# Designing a minibinder against methylated-DNA--protein-cysteine methyltransferase

The target is a methylated-DNA--protein-cysteine methyltransferase from Bacillota, a DNA repair protein.

Target sequence: MNYYARYNSIIGELYIIVDEKGLKRIELCKENFQAYLSKNKDIKENTLACNEIIKQLEEYFKGERKTFELSISLEGTEFRKKVWRALMKIPYGETRSYSDIAIDIENPNSVRAVGGANRSNPIPIIIPCHRVIGKNGSLTGYLGDKMEIKRRLLEIEGVRYQ

Starting binder, 91 residues: GLASAVERLERLTDEANDALARGASLEEFRRLLEELSDAVEDVIYANPGFGDPHYDELPQSPLERRLVAAYDRFATAFGEVFDAIKALEAQ

In silico complex, binder last:
């Protein structure tokens, strides 16, 4: 029983997907969302099912919310879920590096895989992959529209970057 | 670009292995941990797909093969530097 909603935010249109466990995915790109729908035929539009998620996102974009109180439906390998949970511990307005995350999950040898997990984040904004930047403050590692989205999220949170 | 990031990662990995062999100071290991972190992150940022689970299944250029080899050496050295720091901090 999966639903989706479209939400026009200050960073563009967001495509929110929920299941019976809660928030499952946020797509930031129309093409990726359409590809997701083509692989998942039983998803129906239902904005009411996503109302609380949209409300909290609106509050976040207004600078009124610093933490999310939402049920999350994570799917992925145990390693990826461990990384995503570690990302969720990064406080609003703070940043970490990939190496910091690898150390935090007690697997310092895994920096490469942490980068991959960060890049594959199914629920951006709520799982704050944008809070992972280089130790020198660099935002490299994202391409095109995703880089601009990362910059705007960091600016909302008052984070300075290079 | 990617070539210079890989070269820096290789040089720092060599330096870390030398420091481990000498039994370097806590201060030197802390510096190496920070520099190795910066270097590997530059590599990852210069090649965003490197961490993806199917990366090694794709055809690889000579530079990409060099990157994989450099990362493998880095990962071992980085873990050992981390362990050395923990051991020295424990007294």
């Amino acid at each position: 029983m999966n639903y989706y909603a479209r939400y026009n935010s200050i960073i563009g249109e967001l495509y929110i997907i929920v299941d019976e466990k809660g928030l499952k995915r946020i797509e930031l790109c129309k093409e990726n969302f359409q590809a997701y729908l083509s692989k998942n035929k039983d998803i129906k539009e239902n904005t009411l099912a996503c109302n609380e998620i949209i409300k909290q996102l609106e509050e976040y974009f207004k600078g009124e919310r610093k933490t999310f109180e939402l049920s999350i439906s994570l799917e992925g390998t145990e390693f990826r879920k461990k990384v995503w949970r570690a990302l969720m511990k990064i406080p609003y307005g703070e940043t970490r590096s990939y190496s910091d995350i690898a150390i935090d999950i007690e697997n310092p040898n895994s920096v490469r895989a942490v980068g991959g997990a960060n890049r594959s984040n199914p629920i951006p904004i709520i799982i704050p992959c944008h809070r992972v930047i280089g130790k020198n403050g660099s935002l490299t590692g994202y391409l095109g529209d995703k880089m601009e989205i990362k910059r705007r999220l960091l600016e909302i949170e008052g984070v300075r970057y290079q | 670009g990617l070539a210079s990031a890989v070269e820096r990662l290789e040089r720092l990995t060599d330096e870390a292995n030398d420091a481990l062999a000498r039994g370097a100071s806590l201060e030197e290991f802390r510096r190496l941990l920070e520099e190795l972190s910066d270097a590997v992150e530059d590599v990852i940022y210069a090649n965003p797909g490197f961490g993806d689970p199917h990366y090694d299944e794709l055809p690889q250029s000579p530079l990409e093969r060099r990157l994989v080899a450099a990362y493998d050496r880095f990962a071992t050295a980085f873990g050992e530097v981390f362990d050395a720091i923990k051991a020295l901090e424990a007294q």

The site on the target includes helical residues Y98, S99, I103, V111, R112 and R119, along with loop residues such as S97, P108, N109, K135 and G141. The binder meets it with helices 2 and 3 and the loop between them. All structures and binding changes described here are computed, and none has been confirmed by measurement.

## Round 1: E41D/P59F

Binder E41, in helix 2, hydrogen-bonds to target S97 and S99 and lies against Y98, while loop residue P59 has no consistent contact. The variant's predicted hold is far firmer than the starting design's, and both edits are kept.

D41 retains the bonds to both serines, and F59 stays off the interface. The shorter acid may fit this polar spot more neatly, but neither edit is tested alone.

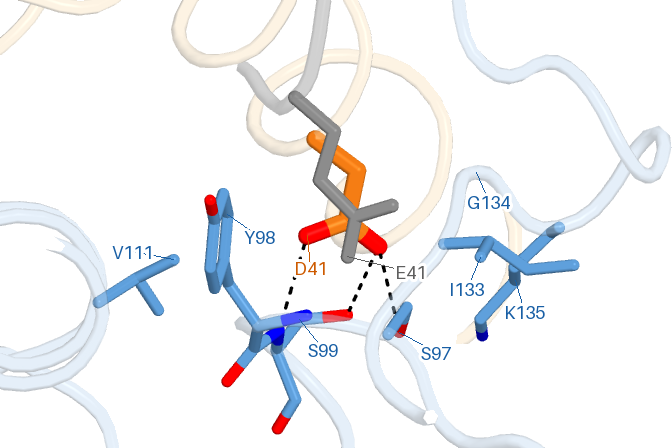
E41D beside target S97, Y98, S99 and K135, with the old side chain gray, the new one orange and target residues blue. Dashes in these pictures mark polar contacts in a single prediction; only those that persist from model to model count as bonds in the text.

## Round 2: G79A

Binder G79, in helix 3, grazes target P108. Predicted binding moves in neither direction, so the edit is set aside.

A79 brushes P108 and N109, suggesting that a methyl group fits but adds little.

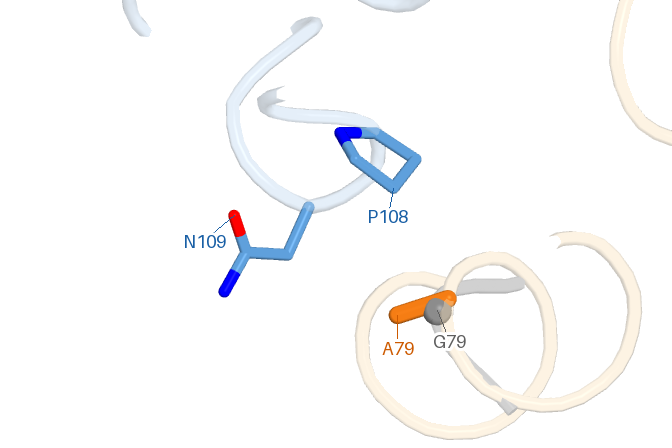
G79A next to target P108 and N109.

## Round 3: V68D/Y71Q

In binder helix 3, V68 lightly touches target R112, while Y71 rests on R112 and hydrogen-bonds to the backbone of N109 and R112. The modelled interface is far worse than that of the best design so far, and the pair is dropped.

The variant has no reliable placement on the target. Losing the tyrosine's ring and reach is a plausible cause, though V68D may contribute.

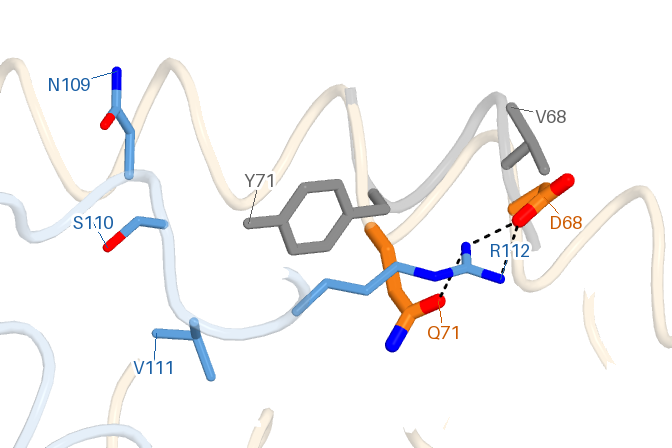
V68D/Y71Q near target N109, S110, V111 and R112.

## Round 4: I44Y/P48K

Binder I44, in helix 2, sits against target Y98 and V111. Loop residue P48 contacts G141 and bonds to R119 through its backbone. This variant is predicted to bind far more loosely and is discarded.

Its position on the target is uncertain. A rigid ring may crowd position 44, or lysine may be repelled by R119.

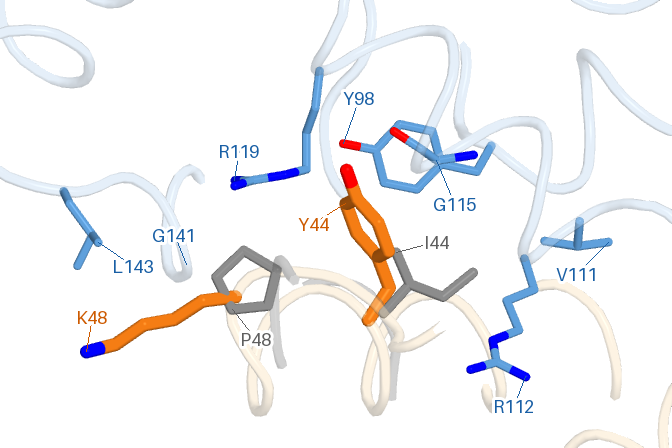
I44Y/P48K laid onto the earlier design's pose, near target Y98, V111, R119 and G141.

## Round 5: S37N/V68F

Binder S37, in helix 2, skims target S99, I103 and K135, and V68 skims R112. With these edits, the binder is expected to grip far worse, so neither is retained.

No dependable binding arrangement emerges. Both side chains grow, so crowding at either position could be responsible.

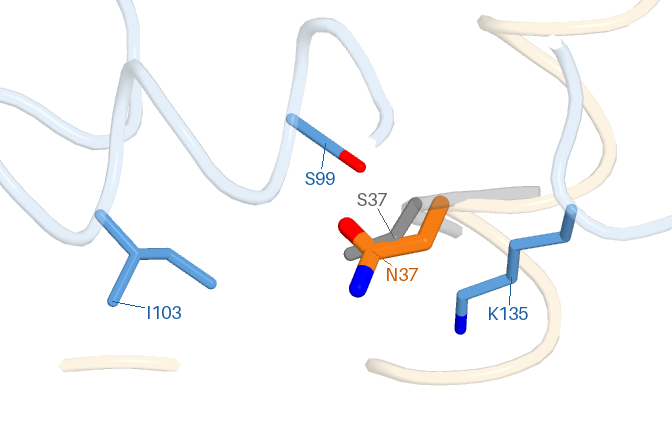
S37N near target S99, I103 and K135.

## Round 6: S37G/G79A

Binder S37 has only marginal contact with target S99, I103 and K135, as G79 has with P108. The pair leaves a stronger predicted binder, which becomes the best design so far.

G37 hydrogen-bonds to S99 through its backbone, and A79 brushes P108 and N109. Since G79A alone made no clear difference, the gain probably comes from S37G, which may let helix 2 settle closer to the target.

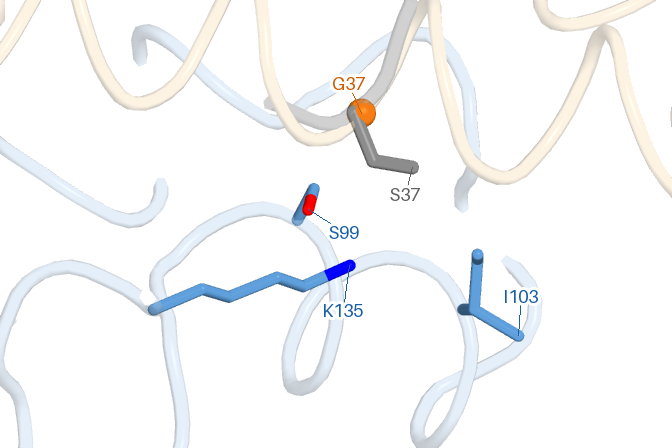
S37G near target S99, I103 and K135.

## Round 7: F50W

Binder F50, in the loop, lies against target R112 and bonds to it through the backbone. Judged against the best design so far, the computed hold is far looser, and F50 stays.

W50 still touches R112 but loses the backbone bond. The salt bridge from binder D52 to R119 and the contact of binder P48 with G141 also disappear, suggesting that the larger ring displaces the loop.

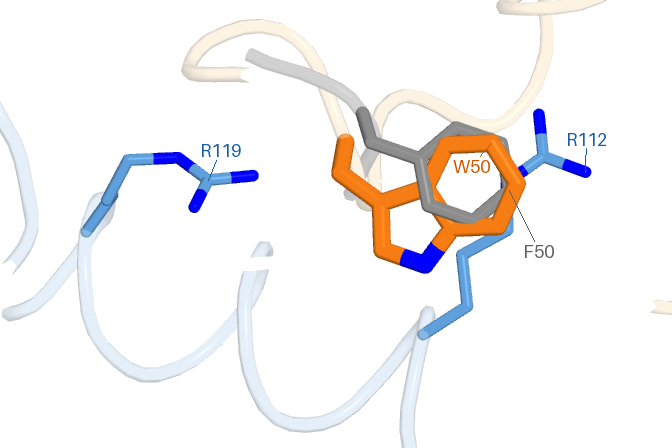
F50W beside target R112 and R119.

## Round 8: P53N/Y55D

In the binder's loop, P53 grazes target R80 and Y55 grazes R112. Predicted binding stays about level, and the edits are not adopted.

N53 gains a backbone bond to R112, while D55 has no lasting contact. Binder Y71 loses its bonds to the backbone of N109 and V111, so gains and losses may cancel.

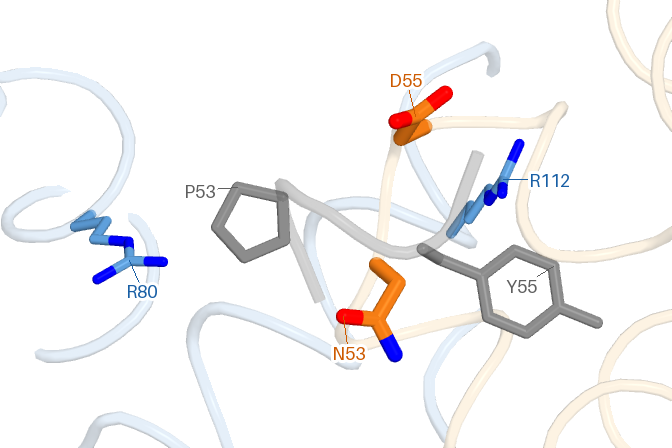
P53N/Y55D near target R80 and R112.

## Round 9: P48S/F78I

Binder P48 bonds to target R119 and touches G141. F78, in helix 3, covers the hydrophobic patch of I103, P108 and V111. The modelled interface is worse than that of the best design so far, which stands.

S48 keeps the G141 contact, but the backbone bond to R119 shifts to binder G51, and D52 loses its salt bridge. I78 reaches only P108 and N109. A looser loop or a less covered patch could each explain the decline.

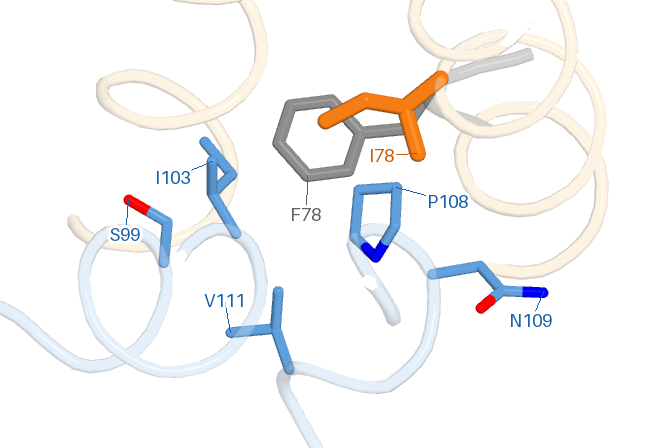
F78I near target I103, P108, N109 and V111.

## Round 10: G37Y

Binder G37 makes a backbone hydrogen bond to target S99. The variant is predicted to bind far more loosely, so glycine remains.

Y37 touches S99, I103, P108 and V111, but the bond to S99 is gone, binder L33 leaves I103, and binder Y45 changes partners. Despite its new contacts, the ring probably wedges helix 2 out of position.

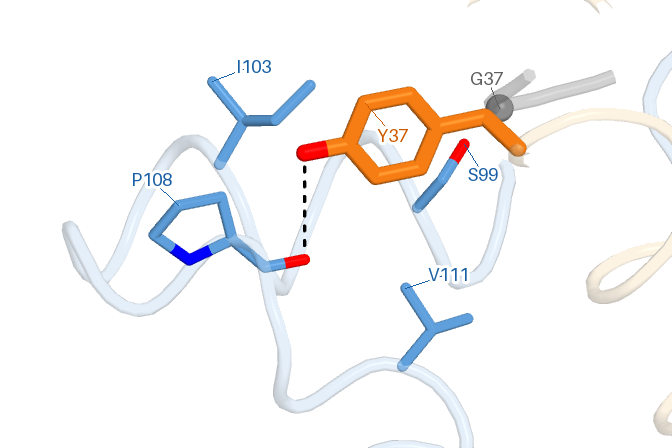
G37Y among target S99, I103, P108 and V111.

## Round 11: D38N/F82M

Binder D38, in helix 2, forms a salt bridge with target K135, and F82, in helix 3, rests on I103, E106 and P108. The expected grip is far worse with these edits, and both are dropped.

Neutral N38 only touches K135, while M82 keeps I103 and P108 but loses E106. The missing charge and the missing ring are both plausible causes.

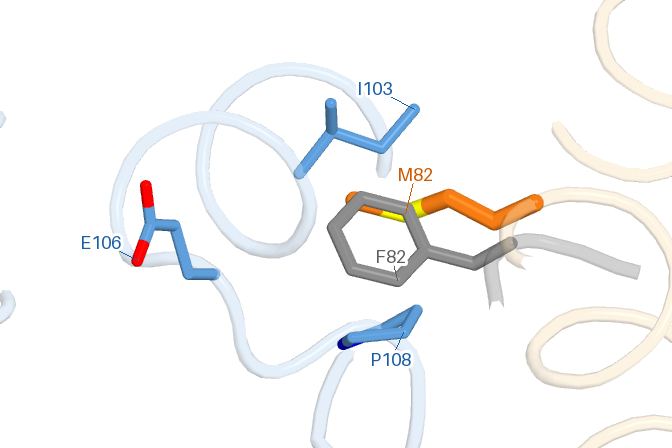
F82M near target I103, E106 and P108.

## Round 12: F82I

Binder F82 spans target I103, E106 and P108. Isoleucine leaves a far weaker predicted binder and is not kept.

I82 reaches only P108, and binder L33 also loses I103. Hydrophobicity alone seems insufficient here, where the broad, flat ring covers more surface.

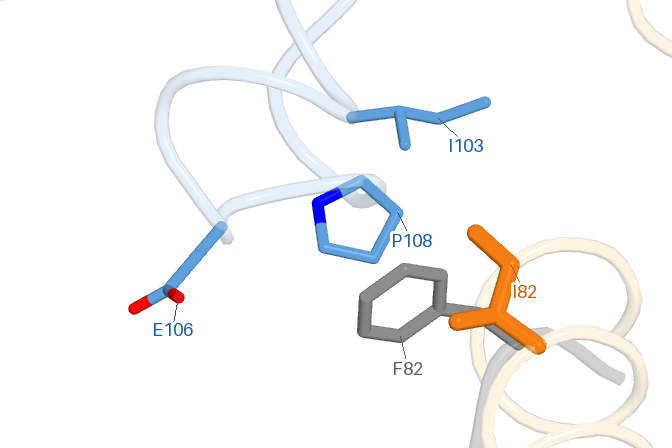
F82I near target I103, E106 and P108.

## Round 13: F50E/A75T

Binder F50 meets target R112 through both packing and a backbone bond, and A75, in helix 3, touches N109. The predicted hold is far looser than that of the best design so far, and the pair is rejected.

E50 forms a salt bridge with R112 and T75 still touches N109, but binder V40 and I44 lose V111. Charge pairing may be a poor substitute for the phenyl ring's fit, although A75T could share the blame.

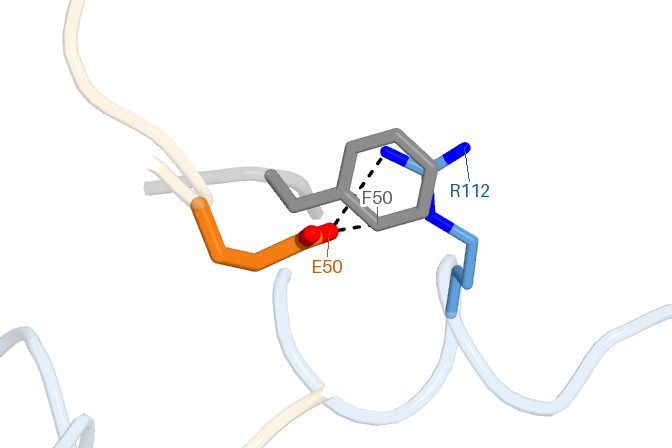
F50E beside target R112.

## Round 14: A79P

Binder A79 lightly touches target P108 and N109. Computed binding drops sharply, so alanine stays.

P79 presses on both residues, but binder A75 loses N109 and Y71 loses its bond to the V111 backbone. Proline cannot donate a helical hydrogen bond and probably distorts helix 3.

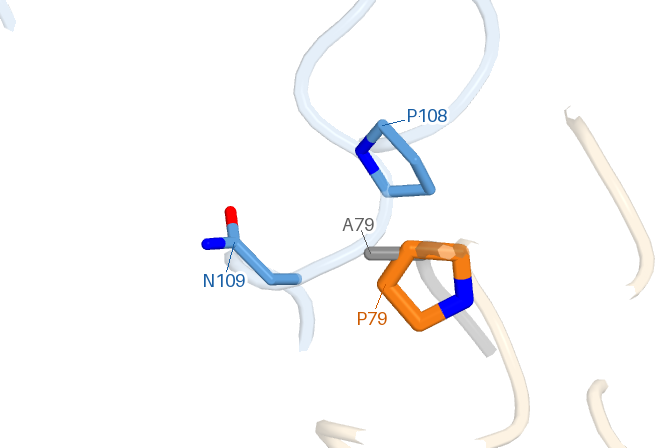
A79P next to target P108 and N109.

## Round 15: I44M

Binder I44 lies against target Y98 and V111. The modelled interface is better than that of the best design so far, and the edit is carried forward.

M44 keeps Y98 and trades V111 for R112, while binder D52 gains packing against R119. A slim, flexible chain may fit between Y98 and R112 in a way that branched or ringed side chains cannot.

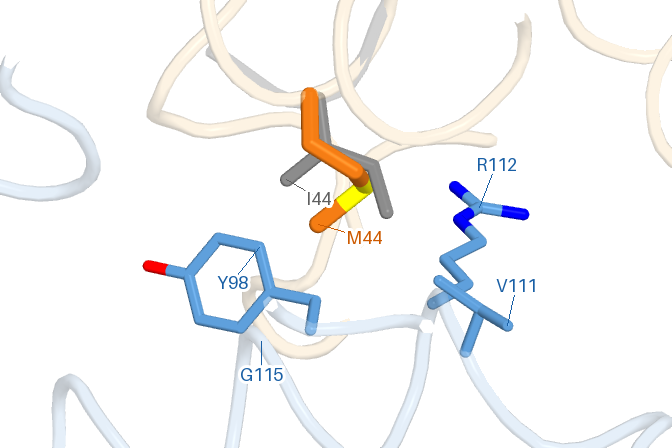
I44M among target Y98, V111, R112 and G115.

## Round 16: G1D/R30K

Neither binder G1, at the N-terminus, nor R30, in helix 2, has persistent contact with the target. The variant is predicted to bind about as well as the best design so far, which is retained.

D1 and K30 also stay clear of the target, which likely explains the result.

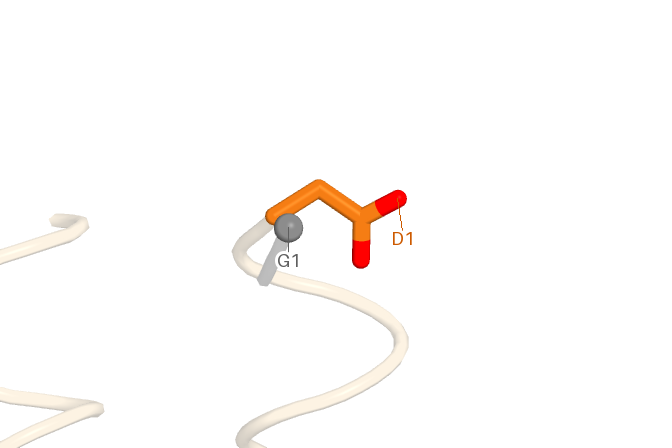
G1D, with no target residue close enough to be drawn.

## The final design

The best design overall comes from round 15 and carries S37G/E41D/I44M/P59F/G79A. It is predicted to bind far better than the start, with a confidently modelled interface.

Final sequence: GLASAVERLERLTDEANDALARGASLEEFRRLLEELGDAVDDVMYANPGFGDPHYDELFQSPLERRLVAAYDRFATAFAEVFDAIKALEAQ

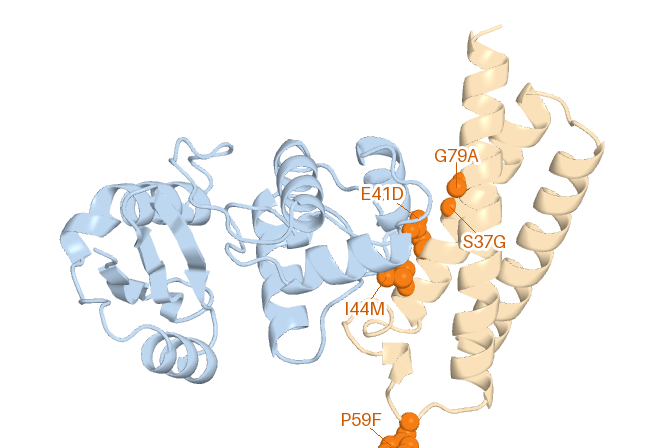
The final complex, with the target pale blue, the binder pale orange and side chains that differ from the start as orange spheres.

## What this target wants from a binder

Along binder helix 2, the predictions favor glycine at 37 for a close approach to target S99, and flexible methionine at 44 against Y98 and R112. They also support aspartate at 41 for S97 and S99, and at 38 for K135, though both were changed only in paired edits.

In the binder's loop, they favor phenylalanine at 50 against target R112. The best design also keeps P48 bonded to R119, and pairs D52 with R119 and D56 with R112. Neither of those two acids was varied.

On helix 3, they favor aromatic residues: binder Y71 at target N109, V111 and R112, and F78 and F82 over I103 and P108. Only F82 was tested alone. Position 79 accepts glycine or alanine.

The predictions argue against bulk at 37, tryptophan at 50, proline at 79 and isoleucine at 82. An added contact or salt bridge tends not to help when neighboring residues lose theirs.